The target is the rRNA maturation RNase YbeY from the FCB group.

Target sequence: MESDKPPHGSSDPSVEFVLDRPASELKNLELIVQEMIKGAVEFIICDPGIMKVLNSRWRKINRPTDVLTFDLSSDEDRYPAGVVYVDGRMAPPLTEVLERVFHGYLHLCGWTHDTEKDAEEMNARTQALVREAVEITEKEYS

Starting minibinder: MSYKERIRRRLRFLFRRRGRRLNGRDAVIVIIGALVSAYYSGDISKEQLKRILEAVLGDFDPDDFIVDVEDEDELEAVEDAFINFLESALRR

Modelled complex:
């Protein structure tokens, strides 16, 4: 009724997080993000060493990288599908993690920052999603 | 869940998204995620993760590993081949 997904789940895996934080934190973060977005997206919060290897191997980006986004969608997908790697070094503040998570998600949704106007719009949308997630956290988990 | 099961799930997810063509780059990307997940869950050690990553990212060419896949029997063969490669790396 409110769900557009088949009951069998034949096509649409849920949002998943891979993260070395305690399981309770993983569950709350995953639940919040899963309520806010749709798609078959895996977020991997990982060691900077893994980020550096992935960046050097498959991205020749001449800038610091704390998010790597790999689009795995097809023309048949109605929602984004892919993998977002997020730099988890030094246990960054939760808001910084959320910024990277939603930034990567918006890339999978087709957002770009090729122009200054595009970058401003993408950042504004990212910050709006972060604020919403913080509000959910404060309302339900504080 | 074992690292083998995590790899099979992710390769099958990729196959459903990309159809008959399994791109080696995409396969490695999802397999790295499976290995990181297996490490954080305690299924493999940090030492094992390091050895596998060195094997996958060192002398391994992803394009040599992945080909057109016509059906689920061929997909399973690709899964088995990749898992056997990783098991060999772990035994070193």
């Amino acid at each position: 009724m409110e769900s557009d997904k088949p009951p069998h789940g034949s096509s649409d895996p849920s949002v998943e997080f891979v993260l070395d934080r305690p399981a309770s934190e993983l569950k709350n973060l995953e639940l919040i993000v899963q309520e806010m977005i749709k798609g078959a997206v895996e977020f991997i919060i990982c060691d900077p060493g893994i980020m550096k290897v992935l960046n050097s191997r498959w991205r020749k980006i001449n800038r610091p990288t704390d998010v790597l986004t790999f689009d795995l969608s097809s023309d048949e997908d109605r929602y984004p599908a892919g993998v977002v790697y997020v730099d988890g070094r030094m246990a960054p503040p939760l808001t910084e993690v959320l910024e990277r998570v939603f930034h990567g998600y918006l890339h999978l949704c087709g957002w770009t920052h090729d122009t200054e106007k595009d970058a401003e719009e993408m950042n504004a949308r990212t910050q709006a999603l972060v604020r919403e997630a913080v509000e959910i956290t404060e309302k339900e988990y504080s | 869940m074992s690292y083998k099961e995590r790899i099979r799930r992710r390769l099958r997810f990729l196959f459903r998204r990309r159809g008959r063509r399994l791109n080696g780059r995409d396969a490695v990307i999802v397999i790295i995620g499976a290995l990181v997940s297996a490490y954080y869950s305690g299924d493999i050690s940090k030492e094992q993760l390091k050895r596998i990553l060195e094997a996958v990212l060192g002398d391994f060419d992803p394009d040599d590993f992945i080909v057109d896949v016509e059906d689920e029997d061929e997909l399973e063969a690709v899964e088995d081949a990749f898992i056997n490669f990783l098991e060999s790396a772990l035994r070193r």

All structures and effects described here came from a structure prediction model, not from measurement, and real binding may differ.

The first variant was R18Q/I32Q/L53M. Binder R18 had hydrogen-bonded to the backbone of target D71 and S73, I32 had rested on target Y85, and L53 had grazed target I50. Computed binding went up, and this became the parent sequence. In a shifted pose, Q18 made no lasting contact and M53 only slight ones, but Q32 lay against target L54 and W58 and hydrogen-bonded to W58 and Y85. An amide can pair with the polar groups of these rings as isoleucine cannot, which may explain the gain.

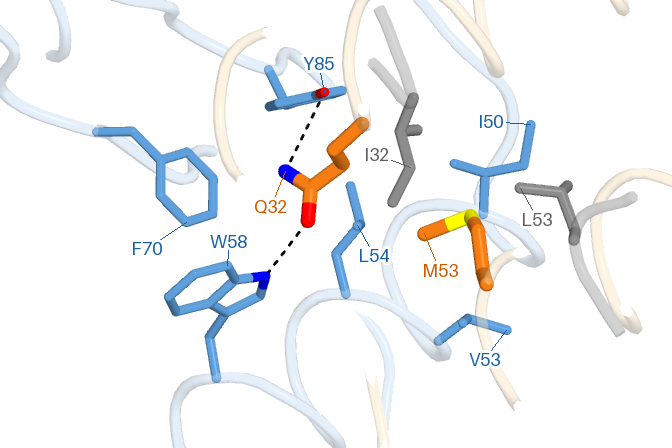
I32Q and L53M near target I50, L54, W58 and Y85, with old side chains gray, new ones orange and target residues blue. Each close-up shows one of several predicted models, with close polar atoms joined by dashes; only those that persist from model to model count as bonds in the text.

In R10Q/Y40F/E54F, binder R10 had formed a salt bridge with target E42, and E54 had brushed target R57. Binder Y40 had contacted target D20, C46 and I50 and hydrogen-bonded to D47. The combination was predicted to be strongly deleterious, and no reliable complex emerged. Removing both the arginine's charge and the tyrosine's hydroxyl plausibly cost polar anchors.

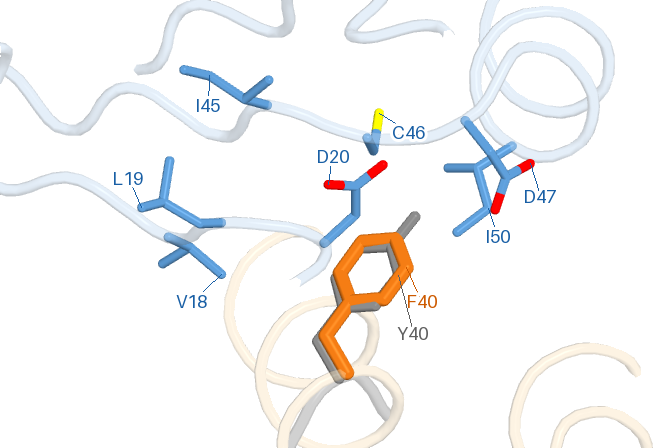
Y40F, laid onto the parent's pose, near target D20, C46, D47 and I50.

E54A/L57K altered the binder's third helix, where E54 lay at the edge of target R57 and L57 met that arginine through packing and a backbone hydrogen bond. Computed binding fell sharply. The model could not place the binder with confidence, perhaps because removing an acid and adding a lysine beside an arginine invited repulsion.

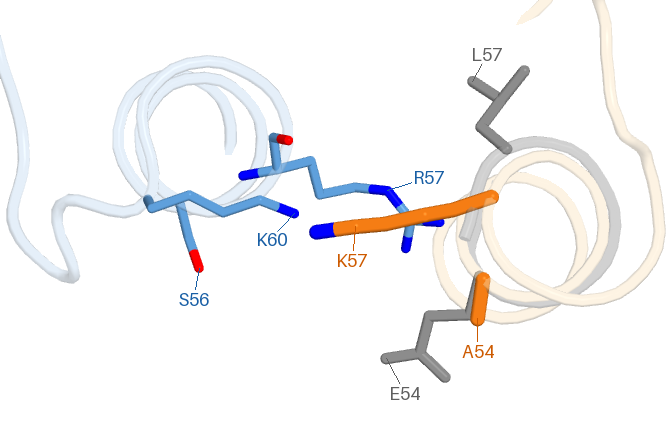
L57K and E54A, laid onto the parent's pose, near target S56, R57 and K60.

F13Y/Y40R replaced binder F13, which had leaned on target P13 and A40, and Y40, the partner of target D47. The predicted effect was severely deleterious. No dependable pose was found; arginine may have been a poor substitute for a ring against target C46 and I50, though the hydroxyl added at binder position 13 could also have mattered.

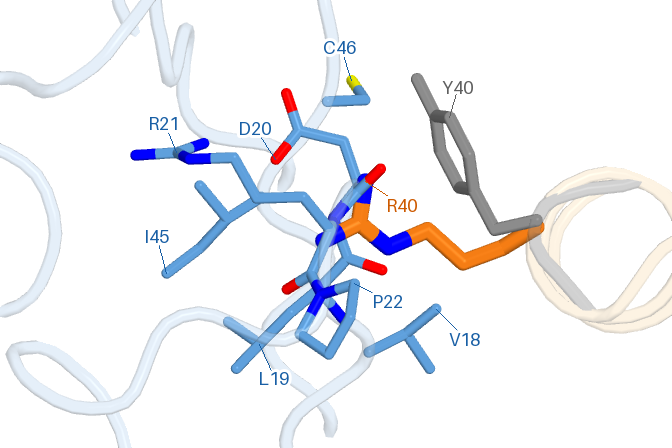
Y40R, laid onto the parent's pose, near target D20, R21, I45 and C46.

R17Q/I29A/S37V spanned the first two helices. Binder R17 had paired with target D77, I29 had nestled among target W58, F70, L72 and V83, and S37 had touched target V18. Computed binding went down steeply. The binder shifted, Q17 hydrogen-bonded to the backbone of target D71 and S73, and V37 met target I44. A29 reached only W58 and F70, suggesting that alanine underfilled this hydrophobic patch.

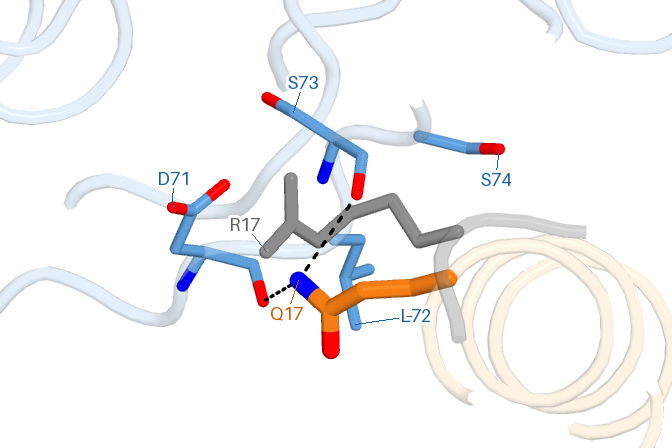
R17Q beside target D71, L72, S73 and S74, with the old binder laid onto the new pose.

R10P/L57H changed the binder arginine paired with target E42 and the leucine against target R57. It was predicted to be deleterious. P10 lost the salt bridge, while H57 lay on target R57 and W58 without the backbone hydrogen bond, and the pose moved. Proline may also have disturbed the first helix.

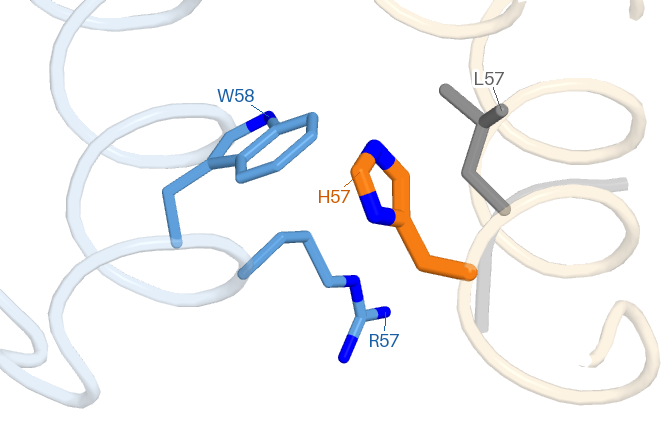
L57H beside target R57 and W58.

In F15Y/R17L/G19R, only binder R17 had held regular contacts, with target D77 and A81. This variant was predicted to be beneficial and became the parent sequence. L17 settled against target L72 and A81, while Y15 and R19 found no steady partner. Nonpolar packing may have outweighed the lost salt bridge, although the changes were not tested separately.

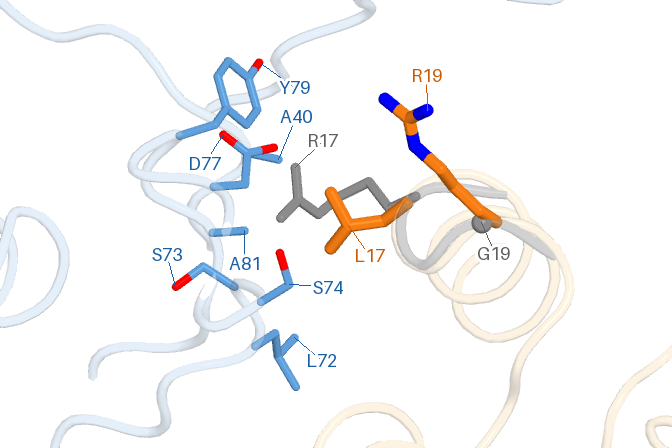
R17L and G19R near target L72, S74, D77 and A81.

R9T/V28T replaced binder R9, salt-bridged to target E16, and V28, which lay on target W58. The predicted effect was neutral, and the parent was kept. T9 lost the bridge, whereas T28, similar in shape to valine, still met W58. That ion pair therefore seemed dispensable.

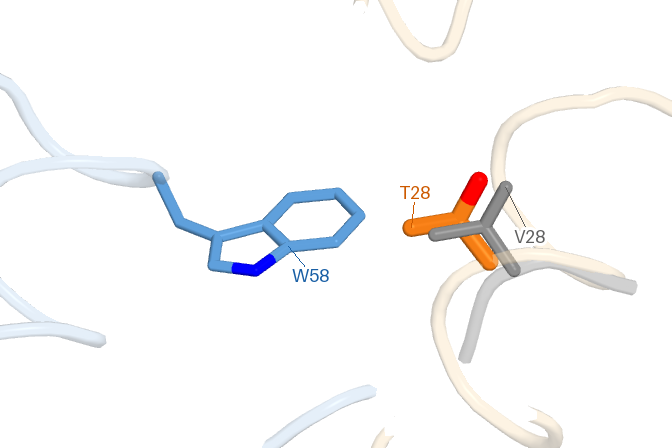
V28T beside target W58.

I29M/G33F changed the middle of the second helix. Binder I29 had occupied the patch around target F70 and V83, and G33 had just reached target E42, I44 and Y85. Computed binding dropped far below the parent's. The binder docked differently, with M29 on target V53, R57 and W58 and F33 on target I50 and L54. The original arrangement probably had no room for a ring in place of glycine.

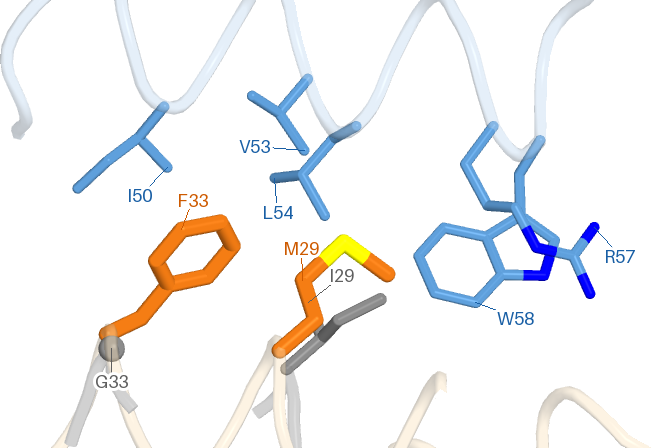
I29M and G33F near target I50, V53, L54, R57 and W58, with the old binder laid onto the new pose.

In S37V/L57Q/E72D, binder S37 had touched target V18, L57 had lain on target R57 and W58, and E72 had no regular partner. The outcome was predicted to be highly deleterious. V37 met target V18 and I44, and Q57 hydrogen-bonded to target R57, but the pose shifted and binder Y39 and Y40 lost packing. The bulkier valine may have displaced that end of the second helix.

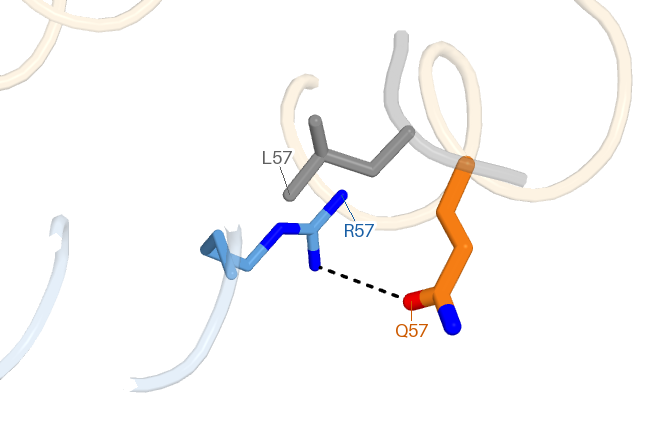
L57Q beside target R57, with the old binder laid onto the new pose.

I29Y/Q32W put aromatic rings at binder I29, seated on target W58, F70, L72 and V83, and Q32, hydrogen-bonded to target W58. Computed binding went down drastically. No credible pose remained, most likely because the rings crowded a closely fitted surface.

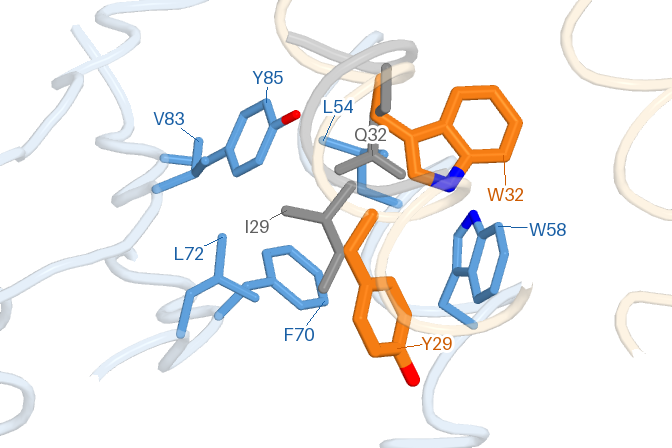
I29Y and Q32W among target L54, W58, F70, L72, V83 and Y85.

V30L/Y39F altered binder V30, which skimmed target L72, and Y39, which rested on target I50. The pair was predicted to be deleterious. L30 now packed against L72 and F39 stayed on I50, while binder Q18 lost a hydrogen bond to the L72 backbone. These small differences did not clearly explain the decline.

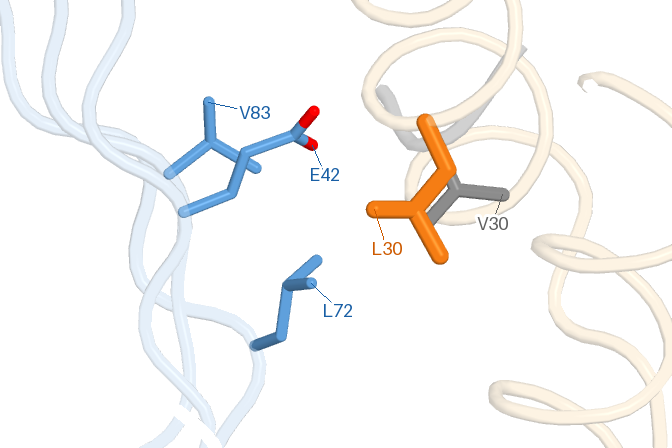
V30L near target E42, L72 and V83.

K46F/M53I changed the third helix, where binder K46 had no consistent contact and M53 touched target L54. Computed binding rose, making this the parent sequence. F46 covered target I50 and V53, and I53 met target V53, L54 and R57, with a backbone hydrogen bond to R57. Together they probably buried more of the target helix's nonpolar face.

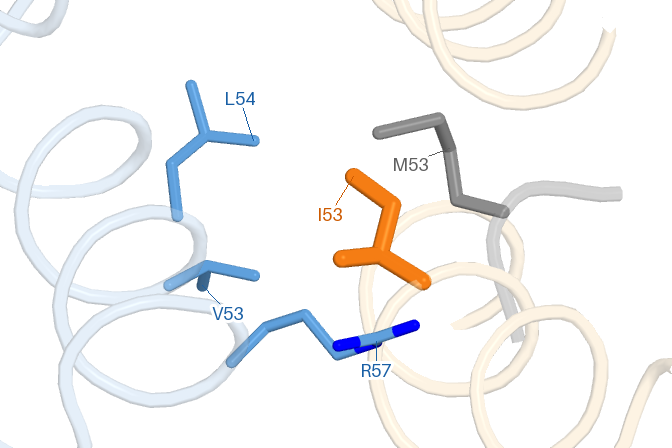
M53I beside target V53, L54 and R57.

In S2T/G33A/L57Q, binder S2 had no regular partner, while G33 and L57 made backbone hydrogen bonds to target Y85 and R57, respectively. Computed binding declined. Both bonds survived and A33 reached target V83, but the pose shifted, and binder Q32 lost target Y85. Even a methyl group at position 33 may have been too much, though the other changes could have contributed.

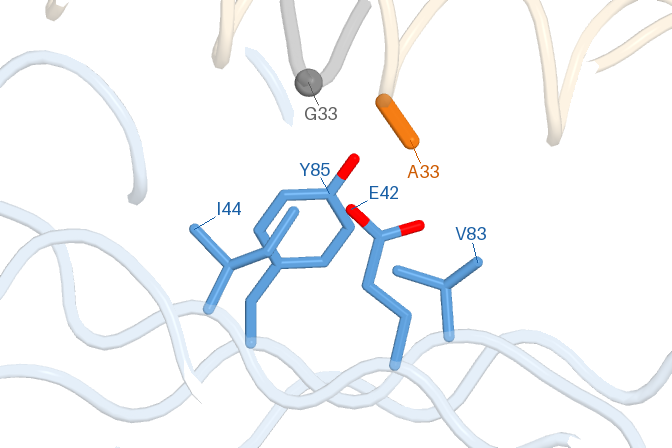
G33A near target E42, I44, V83 and Y85.

R19L/L57V replaced binder R19, which in this parent formed salt bridges with target E76 and D77, and L57, bonded through the backbone to target R57. The model predicted a strongly deleterious effect. L19 found no partner, and V57 lay on target R57 and W58 without that hydrogen bond. Losing a positive charge beside the acidic loop was a likely cause.

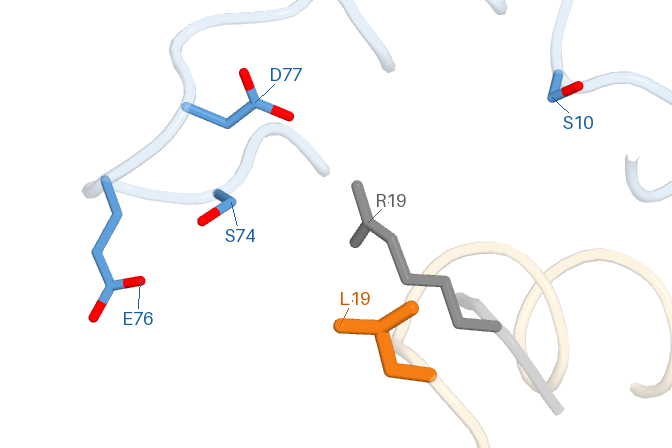
R19L near target S74, E76 and D77.

In Q32L/S37Y, binder Q32 had packed on target L54, W58 and Y85 and hydrogen-bonded to both rings, while S37 lay loosely by target V18 and D20. Computed binding fell a long way. Y37 rested on V18, but L32 merely grazed Y85, and binder V28 lost target W58. Missing hydrogen bonds, added bulk at position 37, or both may have loosened the second helix.

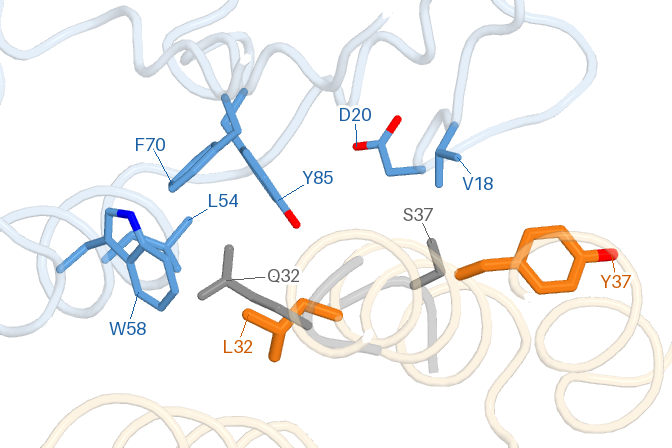
Q32L and S37Y near target V18, D20, L54, W58 and Y85.

R20G/E54D changed binder R20, which had no stable target contact, and E54, at the fringe of target V53 and R57. It was predicted to be deleterious. D54 gained a salt bridge with R57, but binder Q32 lost packing on target W58, and binder Y40 lost target C46 and its bond to the D47 backbone. The new ion pair apparently did not compensate.

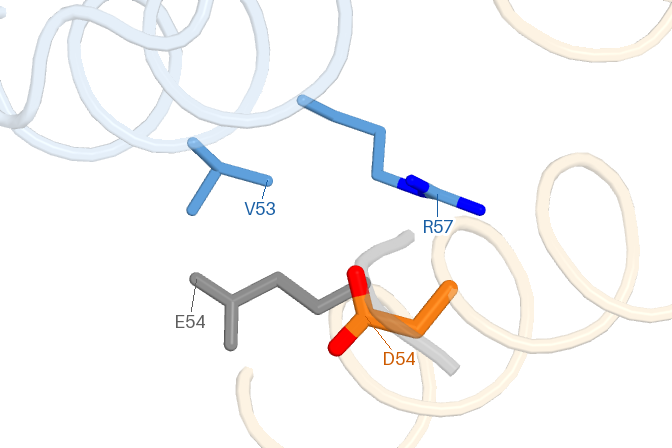
E54D beside target V53 and R57.

The best design differed from the start by F15Y/R17L/R18Q/G19R/I32Q/K46F/L53I. Its computed binding was far higher, and its interface was predicted with confidence.

Final sequence: MSYKERIRRRLRFLYRLQRRRLNGRDAVIVIQGALVSAYYSGDISFEQLKRIIEAVLGDFDPDDFIVDVEDEDELEAVEDAFINFLESALRR

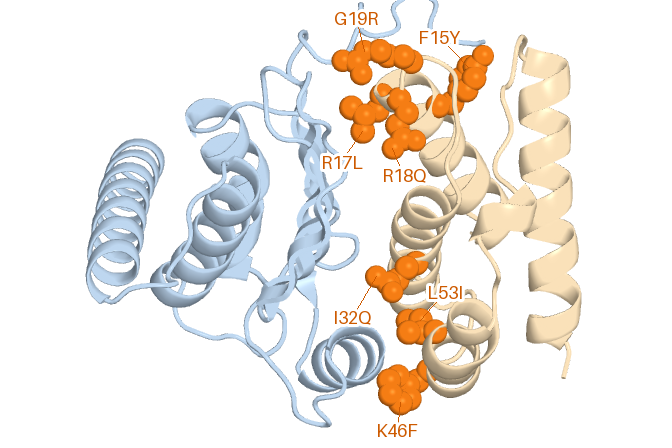
The final complex, with the target pale blue, the binder pale orange and the side chains that differ from the start as orange spheres.

Because changes always came in groups, preferences at single positions remained inferences. The predictions favored a closely fitted second helix on the binder: isoleucine at 29 against target W58, F70, L72 and V83, glutamine at 32 bonded to target W58 and Y85, and tyrosine at 40 packing on target C46 and I50 while bonding to D47. Around this core, they favored nonpolar side chains at binder 17, facing target L72 and A81, and at 46 and 53, covering target I50, V53 and L54. Arginines at binder 10 and 19 suited target E42 and the acidic E76/D77 loop, whereas the one at 9 appeared expendable.

The predictions also favored keeping binder G33 and S37 small and retaining L57 beside target R57, since every variant that replaced any of them fared worse. They argued against shrinking or enlarging I29, putting a hydrophobic residue at 32, and accepting a new peripheral contact at the expense of the central fit.